# Minibinder design against PTS sugar transporter subunit IIA

The target is PTS sugar transporter subunit IIA from Angelakisella massiliensis.

Target sequence: MLRDRMTRIHIQTRQRAENWREAIRLAAMPLVEDQSVQLEYVDACIRVVEQEGPYIIFSEGVAVAHARPEDGVLHSSIALLRLVEPVTFDNGRKVRLLFVMAAESARAHLDTLIDVATLCGDTGVQQLLLDAVDAKEMYEIFRDGDI

Starting binder: MKAILPILRELVEKAEGKDPKDFEELERAFEEVERYVENYDSGSSIEDLIKALYQFEVLLDRINK

Computed backbone of the complex, before any changes:
């Protein structure tokens, strides 16, 4: 399921980001580049975090950013950015794994959220993603996983 | 976390007017999701949120079949 909305170029690893806004921009840019979302979607995700805080699904440094389907989603898609140095969100939470998700509808949004939460709620999967050598290995976890 | 609630509420609202017993159960399942989302920073477990989301999905599918 997740692997159908995530391609190899949607997965990145970087040493750091200057701040959480830049982390969201970096994470989402592959979705803009392959026309899964319009550029305005990235700004919409940032505004959601500014107004309501990040989606911290797990206490161990995973966050999900999203906006509404009407905010510029063209195709349901997911991006993942791993940071060696965590970014800190305004609520003080430190994040190393940042997902950006785009869903075409409210139902697609529910389905995607359940899939991401289920995958990242598995502490074994979180550790595999953090320990992966590079983005290729991270992608293989999604491609080859039973999730 | 609170930003998912309007999106999920849309799904509940679209189910209004269907079987009353199913709708009541769906509303309770949404309220359970809402409870975990609003209390997440205060110690609610991610495991409990995942369970609530699955239950919501099951009931949503039941009422919409």
């Amino acid at each position: 399921m997740l692997r159908d909305r995530m391609t190899r170029i949607h997965i990145q690893t970087r040493q750091r980001a200057e701040n959480w806004r830049e982390a969201i921009r970096l994470a989402a840019m592959p979705l803009v580049e392959d026309q899964s979302v319009q550029l305005e979607y990235v700004d919409a995700c940032i505004r959601v975090v500014e107004q309501e805080g990040p989606y911290i699904i797990f206490s161990e440094g995973v966050a999900v950013a999203h906006a509404r389907p009407e905010d510029g989603v063209l195709h349901s898609s997911i991006a993942l950015l791993r940071l060696v140095e965590p970014v800190t969100f305004d609520n003080g939470r430190k994040v190393r794994l940042l997902f950006v998700m785009a869903a075409e509808s409210a139902r697609a949004h529910l389905d995607t959220l359940i899939d991401v939460a289920t995958l990242c709620g598995d502490t074994g999967v979180q550790q595999l993603l953090l320990d992966a050598v590079d983005a290729k290995e991270m992608y293989e976890i999604f491609r080859d996983g039973d999730i | 976390m609170k930003a998912i609630l309007p999106i999920l509420r849309e799904l509940v609202e679209k189910a209004e007017g269907k079987d009353p017993k199913d709708f009541e159960e769906l509303e309770r399942a949404f309220e359970e999701v809402e409870r975990y989302v609003e209390n997440y920073d205060s110690g609610s477990s991610i495991e409990d949120l995942i369970k609530a989301l699955y239950q919501f999905e099951v009931l949503l599918d039941r009422i919409n079949k």

All structures and outcomes described here are computed predictions that no experiment has verified.

## Round 1: I46E and F56Y

The predicted binding outcome for I46E with F56Y, compared with the starting design, is a loss. Both positions lie in the binder's third helix, where I46 rests against target F58 and F56 against target L110. The mutant cannot be placed reliably on the target. Each mutation brings a polar group to a hydrophobic contact, a plausible cost, but their effects cannot be separated here. The starting design remains the incumbent, the design each round builds on and is judged against.

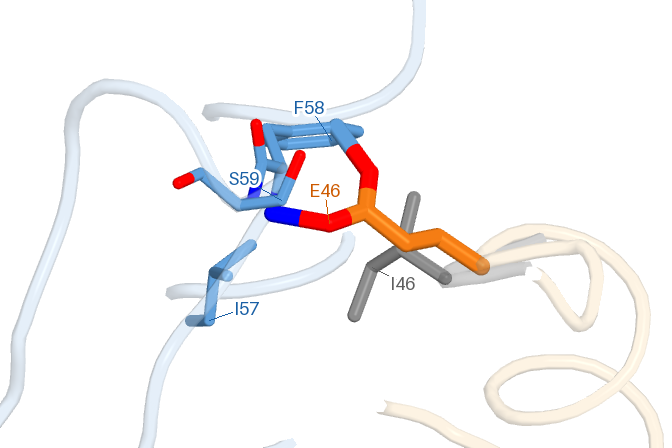
Binder I46E near target I57, F58 and S59, with the old side chain in gray, the new one in orange and target residues in blue. The close-ups each come from a single predicted structure, whose polar contacts are dashed; the discussion ignores those that don't recur across predictions.

## Round 2: I50L

The computed effect of I50L on binding is essentially null. In the third helix, isoleucine and leucine both sit against target A117. They are equal in size and similarly hydrophobic, so this contact seems indifferent to where the side chain branches. The incumbent keeps I50.

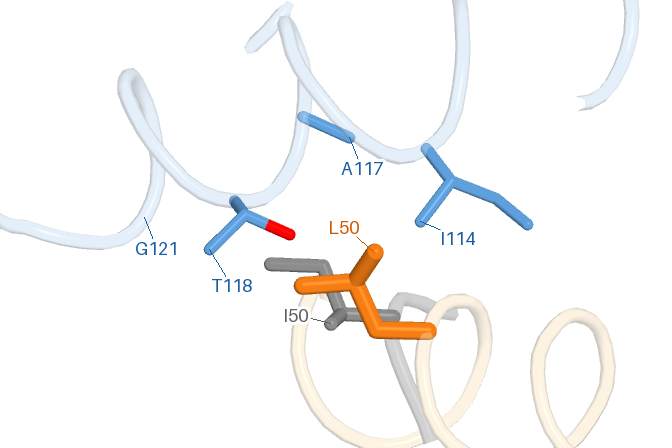
Binder I50L with target I114, A117, T118 and G121.

## Round 3: E10D

Were the binder to take on E10D, the expected result would be a loss of binding. E10, in the first helix, only grazes target A106, yet the aspartate version has no dependable bound position. So faint a contact does not explain the loss. Aspartate favors helices less than glutamate does, so the cost may fall on the binder's own fold. E10 stays.

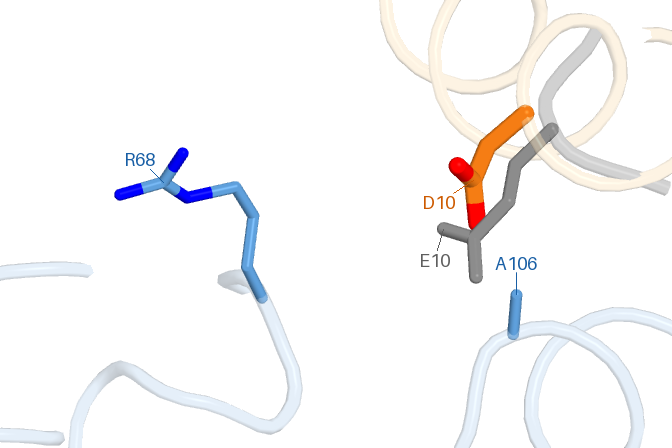
Binder E10D with target R68 and A106.

## Round 4: A3K

Against the incumbent, the modelled outcome for A3K is a loss. A3 lies at the start of the first helix, against target Y55. With lysine there, the model finds no convincing way to dock the binder. A long, charged side chain probably fits poorly where a compact nonpolar one met the target. The mutation is dropped.

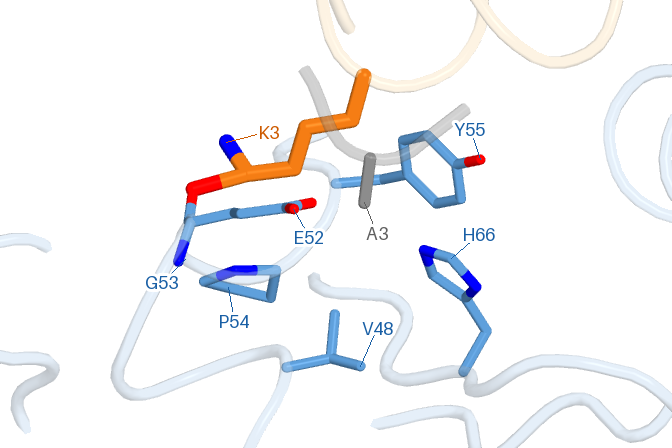
Binder A3K among target V48, E52, Y55 and H66.

## Round 5: Y54R

The predicted effect of Y54R on binding is strongly favorable. The tyrosine, in the third helix, lies against target I114 and hydrogen-bonds to target T118. Arginine does the same, so the contacts alone do not account for the gain. Its flexible stem may cover the isoleucine while letting its tip reach the threonine at a better angle, and its positive charge may suit the nearby acidic residues of the target. Y54R joins the incumbent.

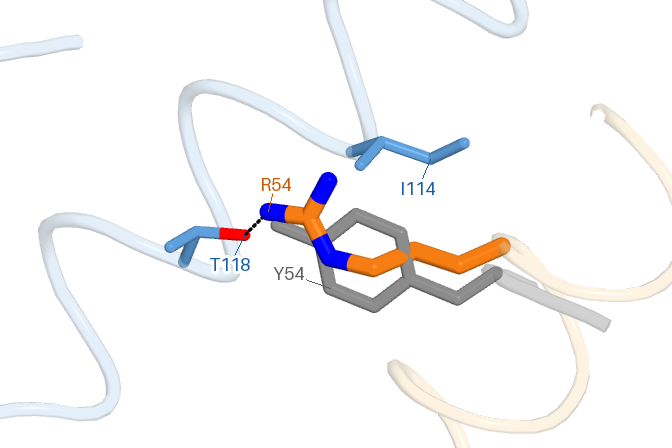
Binder Y54R with target I114 and T118.

## Round 6: M1R

With M1R, the binder would be expected to show no real change in binding. The N-terminal methionine leans on target Y55, whereas arginine only brushes target E52. Its neighbors rearrange: binder K2 takes over from A3 at target Y55, A3 forms a backbone hydrogen bond to target E52, and binder I7 reaches target R68. Binder I46 loses touch with target I57. These gains and losses appear to cancel, and M1 is kept.

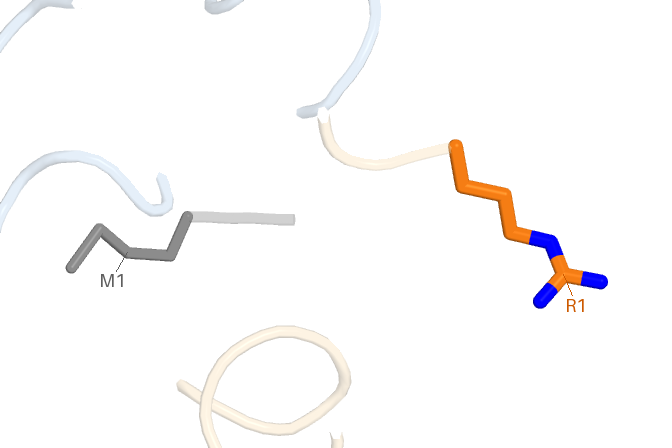
Binder M1R, with the old binder laid onto the new pose and no target residue close enough to draw.

## Round 7: A3V

The predicted binding outcome for A3V, relative to the incumbent, is a gain. Where alanine touched target Y55, valine nestles against target V48 and H66 and makes a backbone hydrogen bond to target E52. Binder M1 and K2 also form backbone hydrogen bonds to that glutamate, and binder I7 gains target R68. The salt bridge from binder D41 to target R93 is lost.

A short, branched, nonpolar side chain seems to seat the start of the helix in a way that neither the smaller alanine nor the long, charged lysine can. A3V is carried forward.

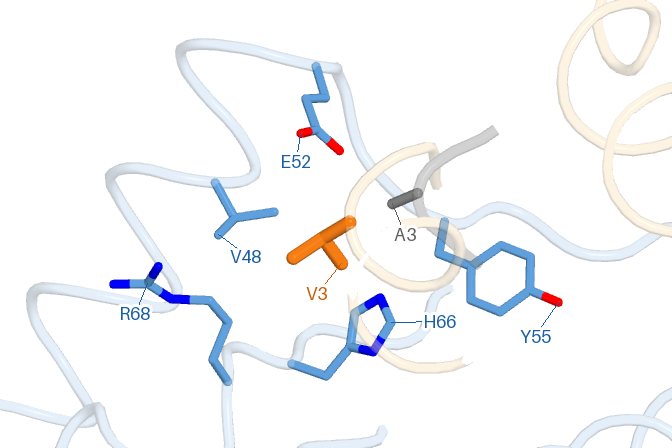
Binder A3V with target V48, E52, Y55, H66 and R68.

## Round 8: K2R

K2R has a roughly null computed effect on binding. K2, in the first helix, rests against target E52 and holds it with a backbone hydrogen bond, while arginine only skims target E52 and Y55. Binder M1 also loses its bond to target E52, and binder I46 shifts from target I57 to target C120 and G121. The swap preserves the charge, and these particular backbone bonds appear dispensable. The incumbent keeps K2.

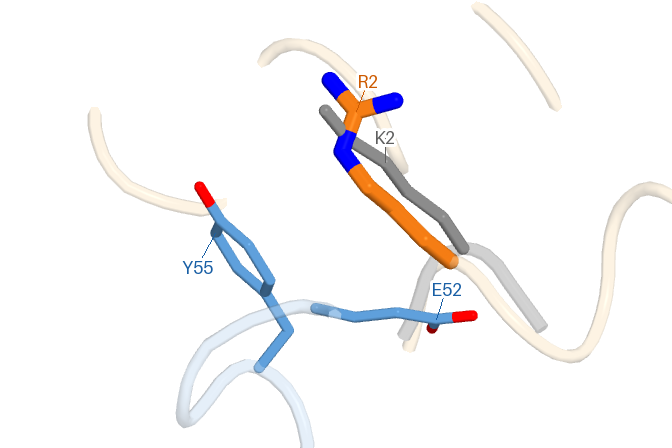
Binder K2R with target E52 and Y55.

## Round 9: I7M

Were I7M introduced, the predicted result would be weaker binding. From the first helix, I7 fits among target R68, P69, A106 and H109. Methionine keeps the others but lets go of R68. Binder M1 also loses its backbone bond to target E52, binder L11 leaves target L110, and binder Y40 loses its bond to the backbone of target I56. The branched isoleucine probably fills this site and steadies the helix better than a slender, flexible methionine. I7 stays.

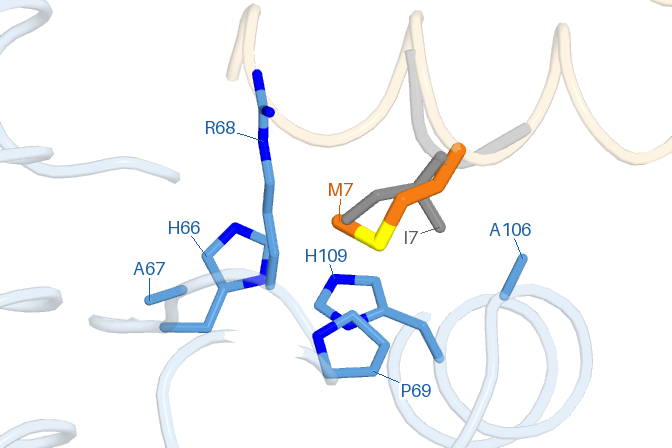
Binder I7M with target H66, R68, P69, A106 and H109.

## Round 10: L11H and L60I

Set against the incumbent, the modelled outcome for L11H with L60I is a heavy loss. L11, in the first helix, contacts target A106, R107 and L110, and L60, in the third, lies along target R107. The double mutant has no trustworthy docked arrangement. Histidine brings a polar ring into a largely hydrophobic contact, and isoleucine moves a branch closer to the backbone. Either could be responsible, and neither is kept.

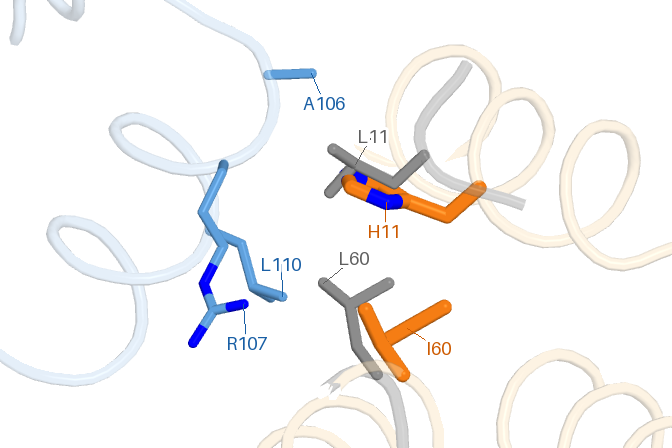
Binder L11H and L60I with target A106, R107 and L110.

## Round 11: L11F

The expected effect of L11F on binding is strongly unfavorable. Phenylalanine still meets target A106 and R107 but misses target L110, which leucine reaches. Farther along the chain's N-terminal end, binder M1 and K2 lose their backbone bonds to target E52, and binder I7 loses target R68.

Hydrophobicity alone is evidently not enough here. A rigid ring may push the first helix out of position, which would also fit the result with histidine. L11 is retained.

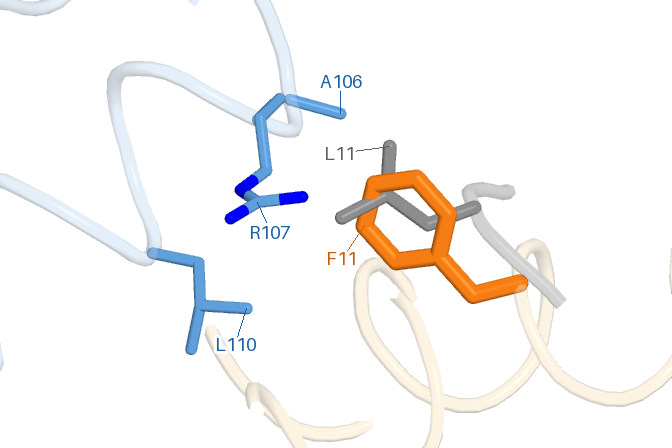
Binder L11F with target A106, R107 and L110.

## Round 12: L49M and D61E

If the binder took on L49M and D61E, the computed result would be a loss of binding. Both are in the third helix. Position 49 has no lasting target contact with either side chain. E61 keeps the salt bridge that D61 makes to target R107 and also lies against that arginine. Meanwhile, binder M1 loses its bond to target E52, and binder Y40 parts from target I56.

The local contacts do not explain the loss. Altered packing within the binder or a longer, looser salt bridge might, but the pair leaves this open. Both mutations are dropped.

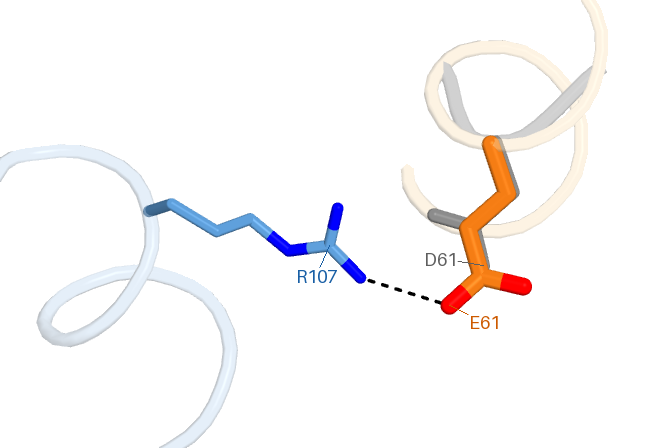
Binder D61E with target R107.

## Round 13: K2N and L49I

The predicted outcome for K2N with L49I, next to the incumbent, is a large loss. Asparagine still touches target E52 but lacks the backbone bond made by K2. Position 49 again has no sustained contact with the target. Binder V3 loses its own bond to target E52, and binder I7 slips off target R68 and P69.

K2R gave up the position 2 bond at no apparent cost, so that bond is an unlikely sole cause. Removing the positive charge or disturbing the binder's internal packing could each unseat the first helix. The incumbent is unchanged.

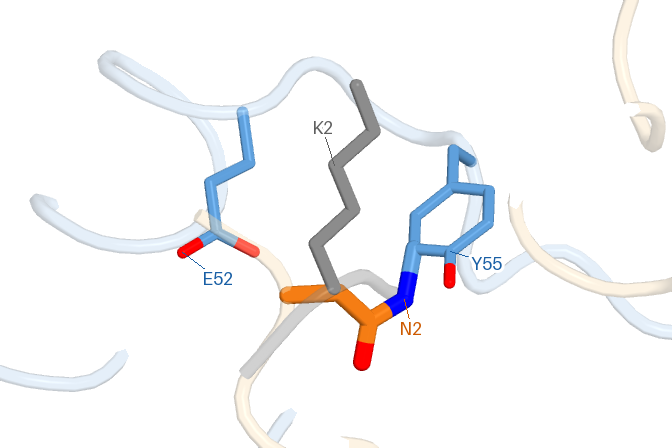
Binder K2N with target E52 and Y55.

## Round 14: D41K

For D41K, the modelled effect on binding is close to null. D41 sits in the loop before the third helix and has had no stable target contact since A3V. Lysine makes none either. Binder Y40 loses target I56 and binder I46 loses target I57, without evident cost. Tolerance of a charge reversal suggests that the former salt bridge to target R93 plays no part in this design. D41 stays.

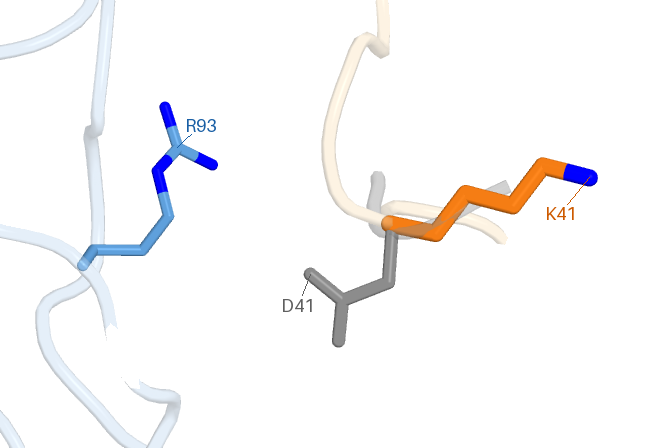
Binder D41K with target R93.

## Round 15: Y40F

Were the binder to adopt Y40F, the prediction would be little change in binding. Y40, in the same loop, touches target I56 and hydrogen-bonds to the backbone of target I56 and I57. Phenylalanine, lacking the hydroxyl, settles against target F58, and binder I46 loses target I57. The new aromatic contact may offset the missing hydrogen bonds. The incumbent keeps Y40.

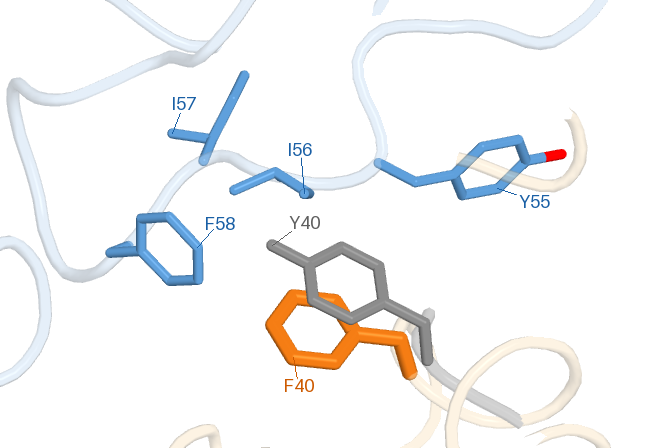
Binder Y40F with target Y55, I56, I57 and F58.

## Round 16: L60R

Compared with the incumbent, the computed outcome for L60R is a severe loss. L60 lies against target R107, and with arginine in its place the model cannot settle on a bound complex. The likely reason is that a nonpolar partner for the stem of R107 becomes a competing positive charge. Leucine's shape may matter too, although L60I was tried only alongside L11H. L60 stays.

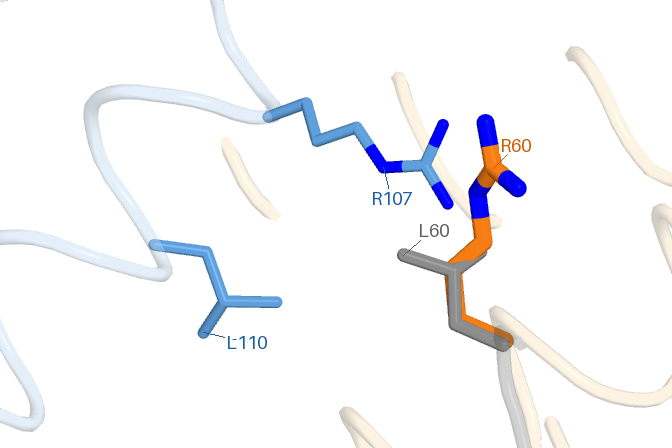
Binder L60R with target R107 and L110.

## Round 17: D41E

The predicted effect of D41E on binding is about null. Aspartate has no persistent partner on the target, and the longer glutamate makes only a glancing contact with target E52. Together with D41K, this suggests a peripheral position where neither charge nor reach matters much. The mutation is not adopted.

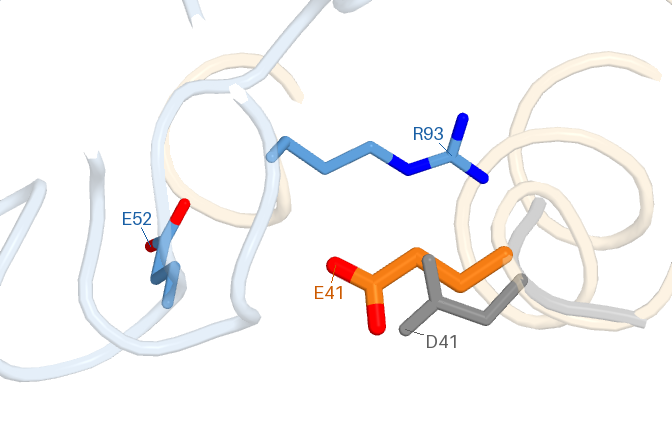
Binder D41E with target E52 and R93.

## Round 18: F56Y

With F56Y alone, the expected result would be a loss of binding. Tyrosine still rests on target L110, as phenylalanine does, but binder L11 no longer reaches that leucine and binder M1 loses its bond to target E52. The added hydroxyl may crowd this hydrophobic junction or lack a hydrogen-bond partner. F56Y could therefore have contributed to the loss in round 1, though that does not clear I46E. F56 is retained.

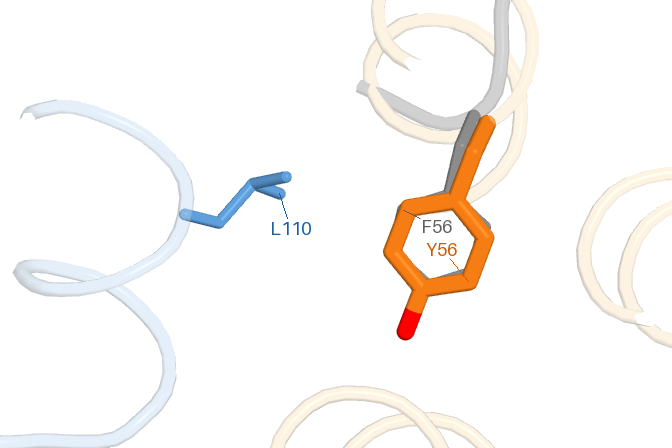
Binder F56Y with target L110.

## Round 19: S42P and E57Q

The predicted binding outcome for S42P with E57Q, judged against the incumbent, is a gain. In the loop, S42 has no regular target contact, whereas proline lies against target Y55 and may stiffen the backbone. In the third helix, E57 touches target I114 and forms a salt bridge with target R107, but sits close to the like charge of target D111. Glutamine gives up the salt bridge, hydrogen-bonds to D111, keeps I114 and adds target L110.

Replacing repulsion with a hydrogen bond is a plausible benefit, as is the proline contact, but the credit cannot be divided. Both mutations join the incumbent.

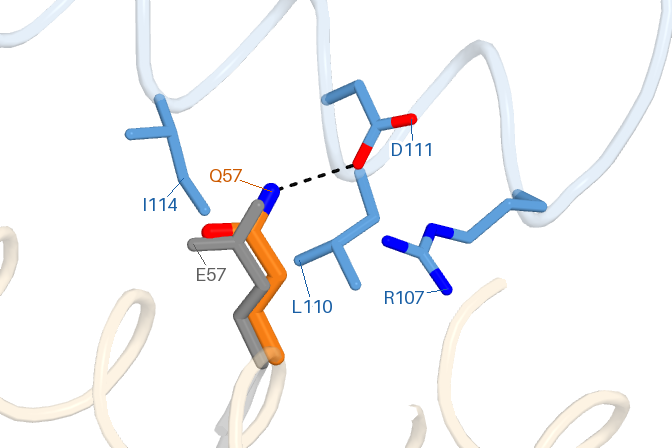
Binder E57Q with target R107, L110, D111 and I114.

## The final design

The best design overall carries A3V, S42P, Y54R and E57Q. It is predicted to bind far better than the starting design, and its modelled interface is a confident one.

Final binder: MKVILPILRELVEKAEGKDPKDFEELERAFEEVERYVENYDPGSSIEDLIKALRQFQVLLDRINK

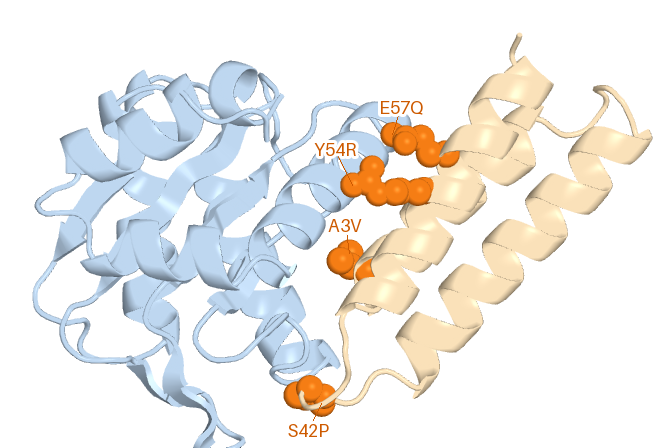
The whole final complex, with the target in pale blue, the binder in pale orange and side chains that differ from the start as orange spheres.

## What this target wants from a binder

The predictions favor closely fitted hydrophobic side chains along the target's helical stretch from A106 to T118. Binder L8, L11 and F56 gather around target L110, binder I4 and L53 cover target L113, and binder I50 meets target A117, where leucine also serves. Position 11 does best with leucine and position 56 with phenylalanine. Positions 4, 8 and 53 are untested.

At the start of the first helix, the predictions favor branched nonpolar residues: valine at 3 against target V48, H66 and R68, and isoleucine at 7 among target R68, P69, A106 and H109. The binder's N-terminal backbone then hydrogen-bonds to target E52.

Among the polar contacts, the model prefers arginine at 54, over target I114 and bonded to target T118. Target R107 is served by binder L60 and a salt bridge from binder D61. Neutral glutamine at 57, facing target D111, and proline at 42, against target Y55, are favored as a pair. Position 41 accepts either charge, and the alternatives tried at 1 and 40 are tolerated.

The substitutions to avoid, according to the predictions, are lysine at 3, methionine at 7, aspartate at 10, a ring at 11, a hydroxyl on the ring at 56 and, facing target R107, a positive charge at 60.